The starting design was a 74-residue helical minibinder that lay across the β-sheet of its target, the small ribosomal subunit protein bS6 from Bacillota. Nothing described here was measured experimentally: the structures and the effects on binding were all computed predictions.

Target sequence: MVNKYESIFIISPEVSEDDTKAIVEKIKGVIESHGQLESIDEWGKRKLAYPIKYHNEGYYVLVNFSSEPNFPHELERMYKITDGIIKNIIIKKDK

Starting design: SELMEKLERFVELMKRLLKYAKENGDPDIPAIAPAVADIVIERNGITKDDVKKFAKGADPEVRKFIEDVLKVLQ

Structure prediction before any mutation:
Amino acid sequence: MVNKYESIFIISPEVSEDDTKAIVEKIKGVIESHGQLESIDEWGKRKLAYPIKYHNEGYYVLVNFSSEPNFPHELERMYKITDGIIKNIIIKKDK
Amino acid sequence: SELMEKLERFVELMKRLLKYAKENGDPDIPAIAPAVADIVIERNGITKDDVKKFAKGADPEVRKFIEDVLKVLQ
Repeated sequence: MVNKYESIFIISPEVSEDDTKAIVEKIKGVIESHGQLESIDEWGKRKLAYPIKYHNEGYYVLVNFSSEPNFPHELERMYKITDGIIKNIIIKKDK
Repeated sequence: SELMEKLERFVELMKRLLKYAKENGDPDIPAIAPAVADIVIERNGITKDDVKKFAKGADPEVRKFIEDVLKVLQ
């Protein structure tokens, strides 16, 4: 069974441009290894309405992918252990 | 129309963020939603007024969420 998902992850603004690219490529590779990457959009730096982990802004990345239902739990784990990612969400899409 | 499709996608994104926040009890969604909205509005070339007018047809809870998000952007 394959479901469609939407994920936003936010990278600390303290992360260098090169390390930001490395994080994005790491997450892209993880998704491609376990499912189908449909799109990835680097939205760039934007302010937060209030601080998350002591940051007032973050680098926003939107990904759309499809996978079996067990992969989003693994992706969440990967987000949480990746230094520089300060927030993530993964949402199952209805269609 | 192309405009209507973009507005529908925006409202659906806001609905998904609100649903996520409620289901997970995630206090950070209000911190990120204004930025997400601003980005999507900008990239699609729609306006805050168009969004506000279109949102009047949405479920009242979603409408209020969108209105609150737009106030933060002011």

Helix 2 of the binder supplied most of the interface. Its I32, A35, V36, I39 and V40 covered a patch formed by target I8, I10, W43, R46 and Y60, while its D38 and E42 paired with target R46. From helix 1, R16 formed a salt bridge with target E6, and Y20 rested on target I89 and I91. The connecting loop and the start of helix 2 met target A49, Y50 and I52, and placed binder D26 and D28 against target K87.

Round 1 introduced P27V in the connecting loop, and the variant was expected to bind about as well as the starting design. Proline had hydrogen-bonded to target Y50 through its backbone, and valine did the same, so the side chain probably mattered little. The parent sequence was unchanged.

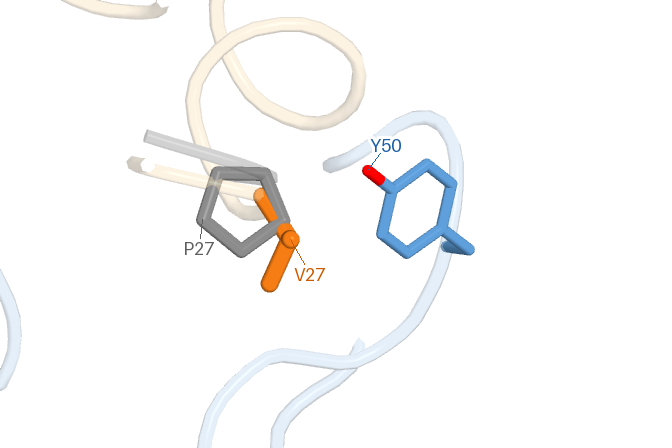
P27V beside target Y50, with the old side chain in gray, the new one in orange and the target in blue. Each close-up shows one of several predicted models, with close polar atoms joined by dashes; the discussion ignores those that don't recur across predictions.

A31R, early in helix 2, also left predicted binding about the same. Alanine had touched target Y50 and I52 and made backbone hydrogen bonds to A49 and Y50. Arginine stayed against Y50 and bonded to the backbone of target P51 instead, while binder P27 and P30 lost their contacts with Y50. The exchange brought no evident benefit and was not kept.

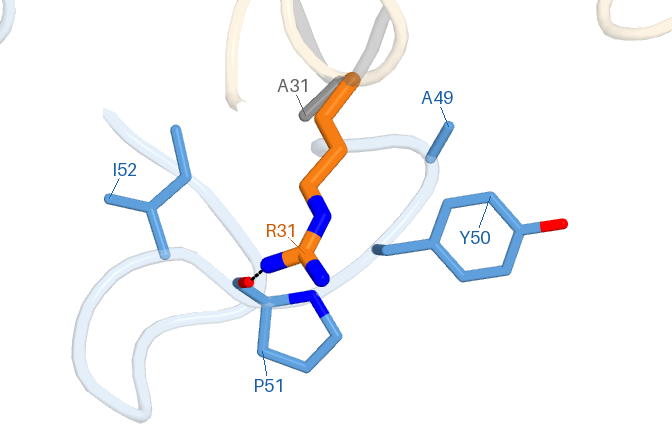
A31R with target A49, Y50, P51 and I52.

In round 3, K15E reversed a charge on helix 1 and was expected to make no real difference to binding. Neither side chain made lasting contact with the target, and lysine was retained.

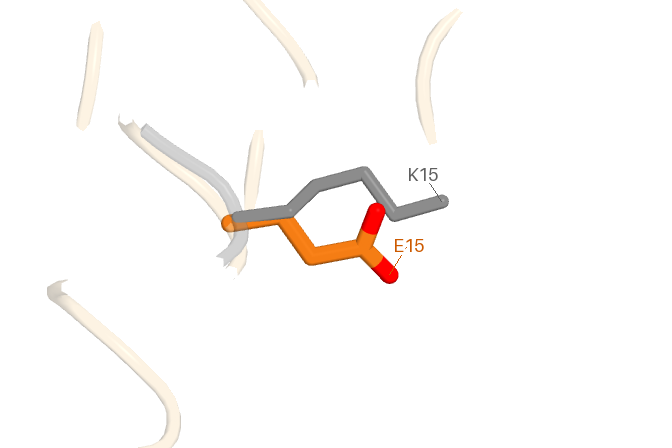
K15E, with no target residue near enough to be drawn.

With L13R, on the same helix, the design was expected to be a far stronger binder. Leucine had only grazed target E6, whereas the longer, positively charged arginine formed a salt bridge with it. The gain plausibly came from engaging a part of the sheet that leucine could hardly reach, although this round did not separate charge from reach. The variant became the parent sequence.

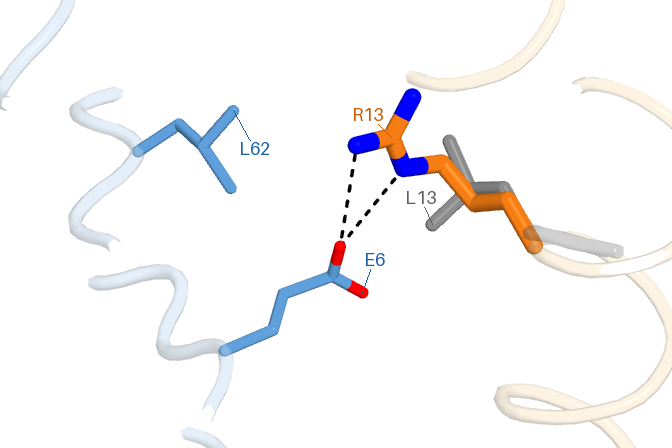
L13R with target E6 and L62.

Round 5 tested Y20R, further along helix 1, and the result was expected to be a far weaker binder. Tyrosine had covered target I89 and I91. Arginine kept I89 and added a salt bridge to target E76 and a hydrogen bond to the backbone of I90, but it left I91, and binder R16 lost its bridge to target E6. Binder E12 also came near the like charge of target D94. The new polar contacts apparently could not replace a ring lying on two isoleucines, so Y20 stayed.

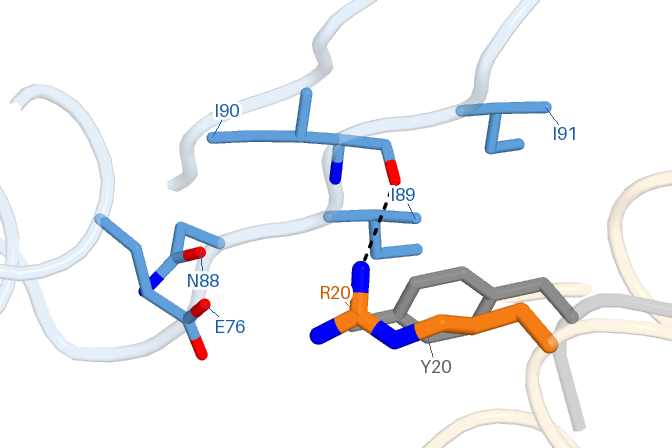
Y20R with target E76, N88, I89, I90 and I91.

D28M, at the start of helix 2, was likewise expected to give a much weaker binder. Methionine still lay against target I52 and K87 and also reached Y50, but it could not form aspartate's salt bridge with K87. Further along the helix, binder I32 parted from target Y60 and binder A35 from target R46. The cost may have reflected a change in how the helix sat, and could not be assigned to the missing charge alone. The mutation was dropped.

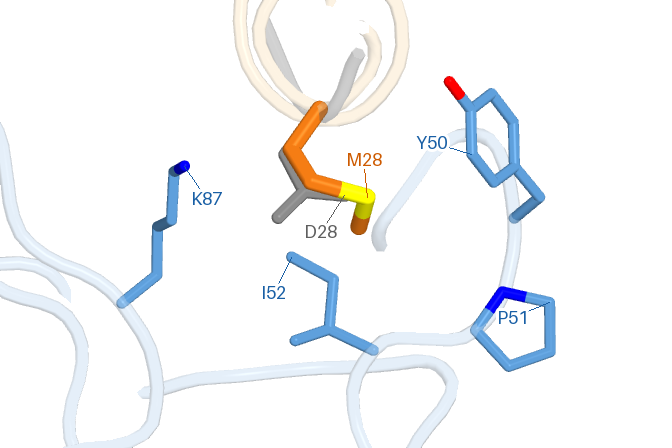
D28M with target Y50, P51, I52 and K87.

Round 7 shortened a helix 2 side chain through I39V, producing what was expected to be a stronger binder. Valine touched target W43 and R46 just as isoleucine had, while binder V36 lost contact with target I8 and Y60, and binder V40 with target W43. These contacts did not explain the improvement, though a smaller residue may have fitted more easily beside the tryptophan. I39V joined L13R in the parent sequence.

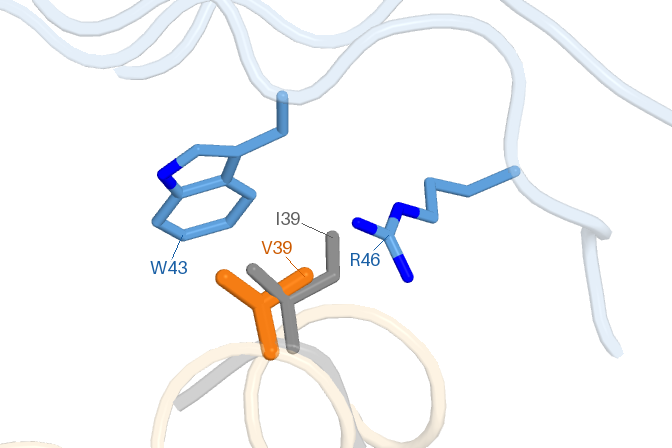
I39V with target W43 and R46.

The combination N24H+P34A+V36A+I46L was expected to be a stronger binder than that parent. Binder positions 24, in helix 1, and 46, in a loop, had no persistent target contact before or after. In helix 2, P34A removed a glancing contact with target A49, and V36A kept target W43 with a smaller side chain. Elsewhere, binder R13 settled against target E6 and W43, and binder R16 approached target K93, while binder A31 lost its backbone bond to target A49 and binder I32 left target Y60. No single mutation could be credited, and all four entered the parent sequence.

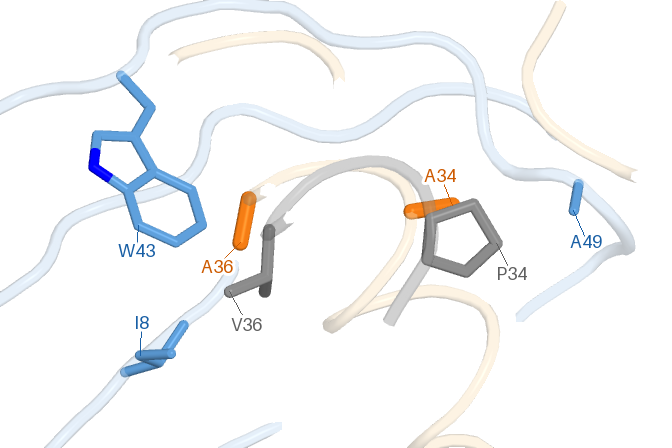
V36A and P34A with target I8, W43 and A49.

In round 9, A35W in the middle of helix 2 was expected to yield a weaker binder. Alanine had sat against target W43, R46 and Y60. Tryptophan kept these and extended to target K47 and L48, but binder P30 came away from target Y50. A bulky ring at such a close approach may have displaced the helix even as it touched more residues. Alanine was kept.

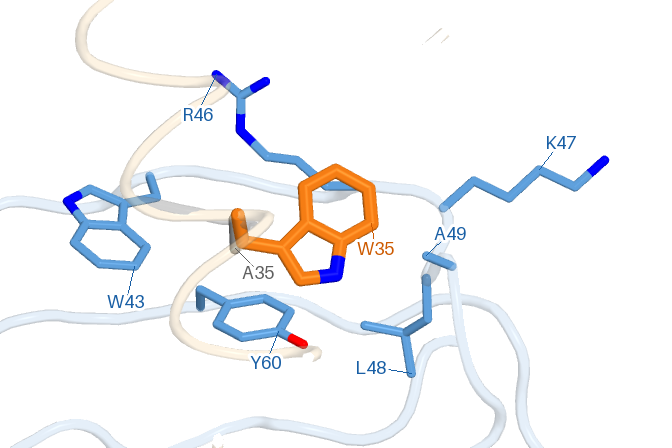
A35W with target W43, R46, K47, L48, A49 and Y60.

Truncating a helix 1 side chain with R16A left expected binding essentially unchanged. Alanine still touched target I91 but gave up the salt bridge to E6 and the contact with K93. Relief from that lysine's like charge may have offset the loss, or the bridge may have been dispensable with binder R13 already paired to E6. The parent sequence stood.

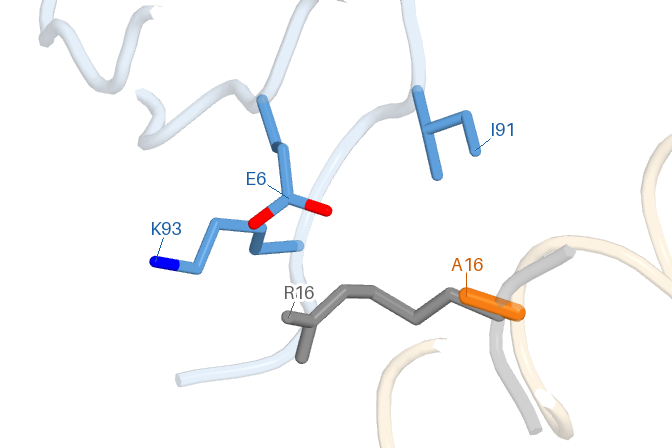
R16A with target E6, I91 and K93.

Round 11 made R13M, which was expected to be neither a stronger nor a weaker binder. Methionine lay against target E6, W43 and L62 as arginine had, without the salt bridge, and binder P27 lost its bond to target Y50. In this background, a long, flexible side chain that reached the sheet therefore seemed to matter more than a positive charge. Arginine remained in place.

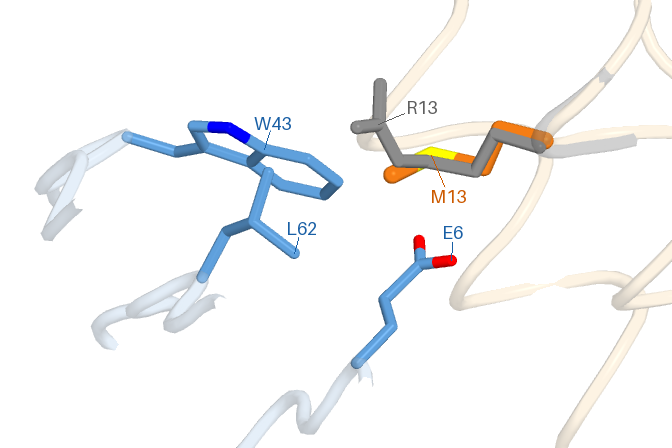
R13M with target E6, W43 and L62.

The charge reversal R16D was expected to bind much like the parent sequence. Aspartate kept the contact with target I91 but put a negative charge near target E6, where arginine had formed a salt bridge. Together with R16A, this suggested that the charge at binder position 16 contributed little overall. It was not adopted.

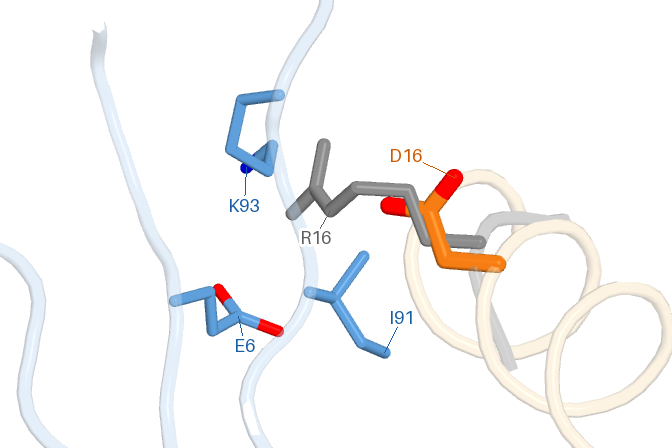
R16D with target E6, I91 and K93.

Round 13 combined R13E+L17F+D38L+V39I, and a weaker binder was expected. On helix 1, E13 lost arginine's contacts and faced target E6 with a like charge, while F17 gained packing on target I8, I89 and I91. On helix 2, L38 gave up the salt bridge to target R46, and I39 touched the same residues as valine while undoing an earlier favorable mutation. Several of these changes could have caused the decline, and any benefit of F17 could not be separated from them. The set was discarded.

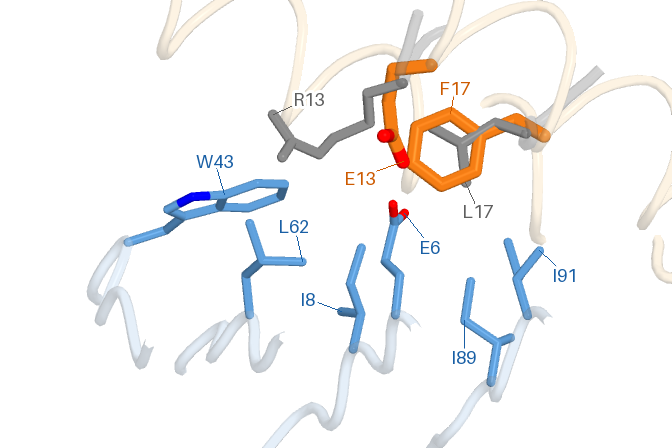
R13E and L17F with target E6, I8, W43, L62, I89 and I91.

No appreciable change in binding was predicted for D26E in the connecting loop. The longer acid preserved the salt bridge with target K87, although binder P30 lost contact with target Y50 and binder I32 with K87. Either acid appeared adequate, and aspartate stayed.

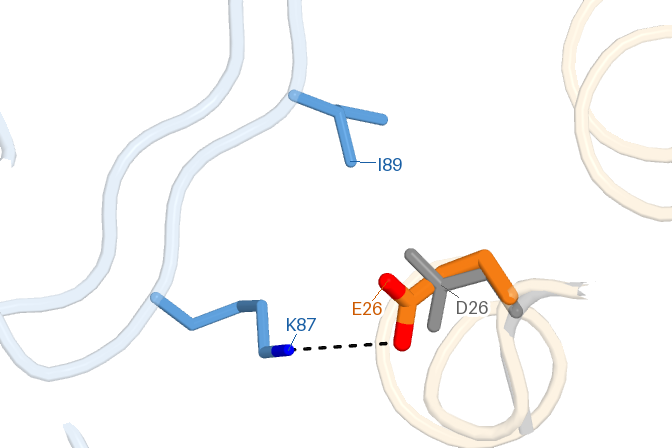
D26E with target K87 and I89.

In round 15, D26E+D28V+P30L+A35M was expected to be a weaker binder. This time binder E26 did not hold the target, and V28 touched target K87 without a charge, so both salt bridges to that lysine disappeared. Binder positions 27, 30 and 31 all lost contact with target Y50, while M35 spread onto target K47 and L48 much as tryptophan had. The loop and the start of helix 2 seemed to have loosened, but no one mutation could be blamed, and none was carried forward.

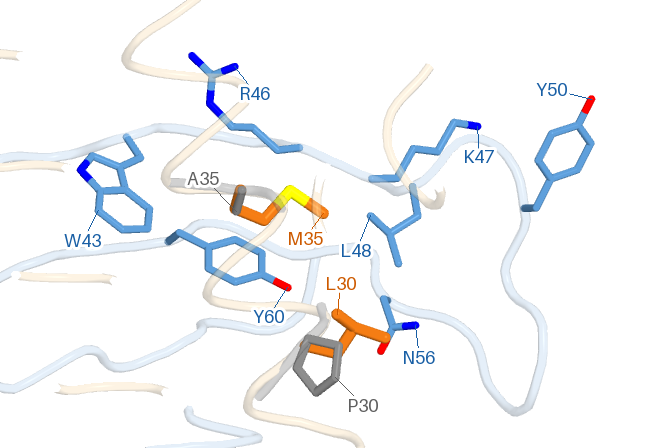
A35M and P30L with target W43, R46, K47, L48, Y50, N56 and Y60.

A35S was expected to match the parent sequence in binding. Serine kept alanine's contacts with target W43, R46 and Y60 and added a hydrogen bond to Y60, while binder P27 lost its bond to target Y50. Set against tryptophan, this suggested that small size mattered more here than polarity. The parent kept alanine.

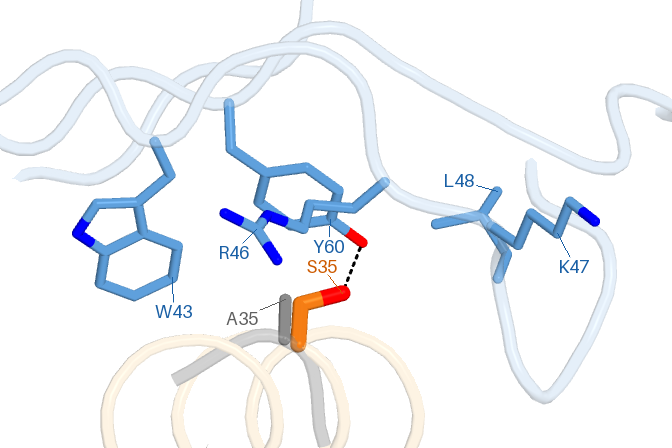
A35S with target W43, R46, K47, L48 and Y60.

Round 17 trimmed helix 2 further with V39A, and predicted binding held level. Alanine touched target W43 but no longer R46, while binder D38 and R43 gained packing on target R46 and W43, respectively. These neighbors may have compensated, but going smaller than valine offered no further gain, and V39 was retained.

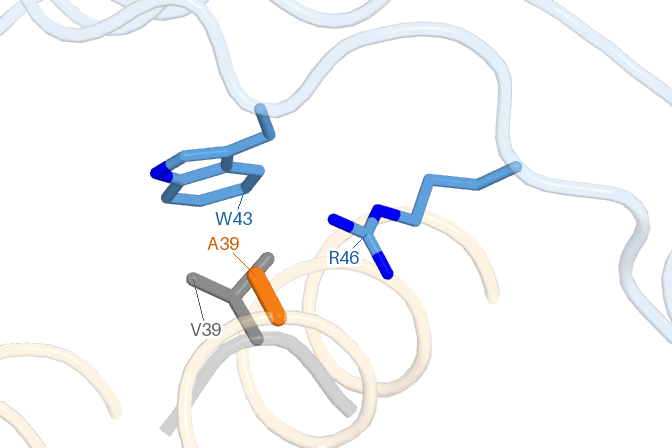
V39A with target W43 and R46.

With D28Y, the design was expected to be a comparable binder. Tyrosine lay against target I52 and K87 without the salt bridge, and no other contacts changed. The bridge was thus apparently not essential, at least in this parent. Methionine's earlier penalty may have come from the accompanying disturbance of helix 2, although it arose in a different background. Aspartate was kept.

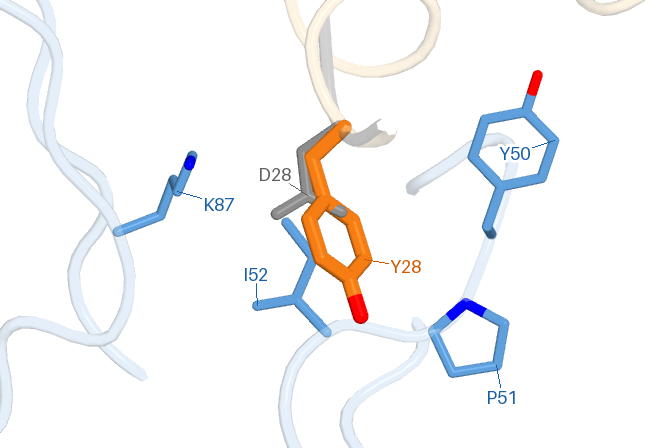
D28Y with target Y50, P51, I52 and K87.

Round 19 removed a hydroxyl through Y20F, with little expected effect on binding. Phenylalanine covered target I89 and I91 as tyrosine had, supporting the inference that the ring was the useful part of this residue. The parent sequence was again unchanged.

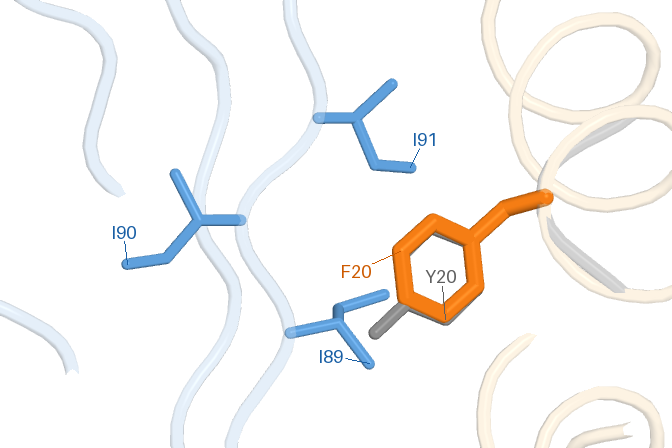
Y20F with target I89, I90 and I91.

The best design overall was the one reached in round 8, carrying L13R+N24H+P34A+V36A+I39V+I46L. It was expected to be a far stronger binder than the starting design, and its interface was predicted with confidence.

Final design: SELMEKLERFVERMKRLLKYAKEHGDPDIPAIAAAAADVVIERNGLTKDDVKKFAKGADPEVRKFIEDVLKVLQ

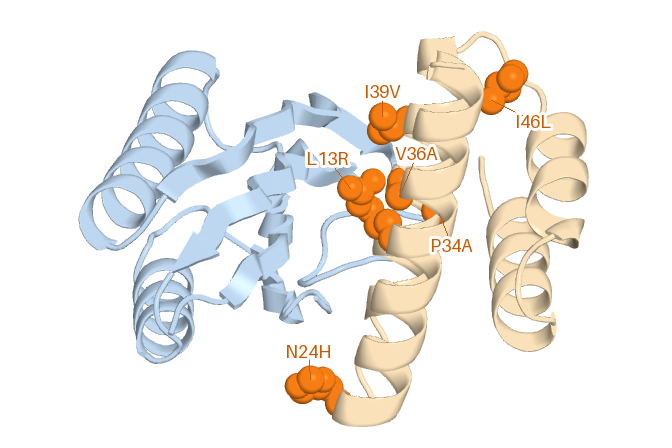
The whole final complex, with the target in pale blue, the binder in pale orange and the side chains that differ from the start as orange spheres.

Taken together, the predictions favored a binder anchored at two positions on helix 1. Position 13 called for a long side chain, arginine or methionine, reaching target E6, W43 and L62, and position 20 for an aromatic ring over target I89 and I91. Along helix 2, they favored small residues facing the patch of target W43, R46 and Y60: alanine or serine at 35, valine or alanine at 39, and alanine at 36, though the last was tested only in combination. Binder I29 and I32 supplied hydrophobic contact with the sheet but were never varied. The best design also kept acids opposite target K87 and R46 and stayed in contact with target Y50, although tyrosine could replace the acid at binder position 28. Binder positions 15, 16, 27 and 31 tolerated the substitutions tried.

The predictions argued against arginine at binder position 20, methionine at 28 and tryptophan at 35, even though each reached additional target residues. Less directly, they disfavored combinations that set an acid against target E6 while removing one from R46, or that released target K87 and Y50 together.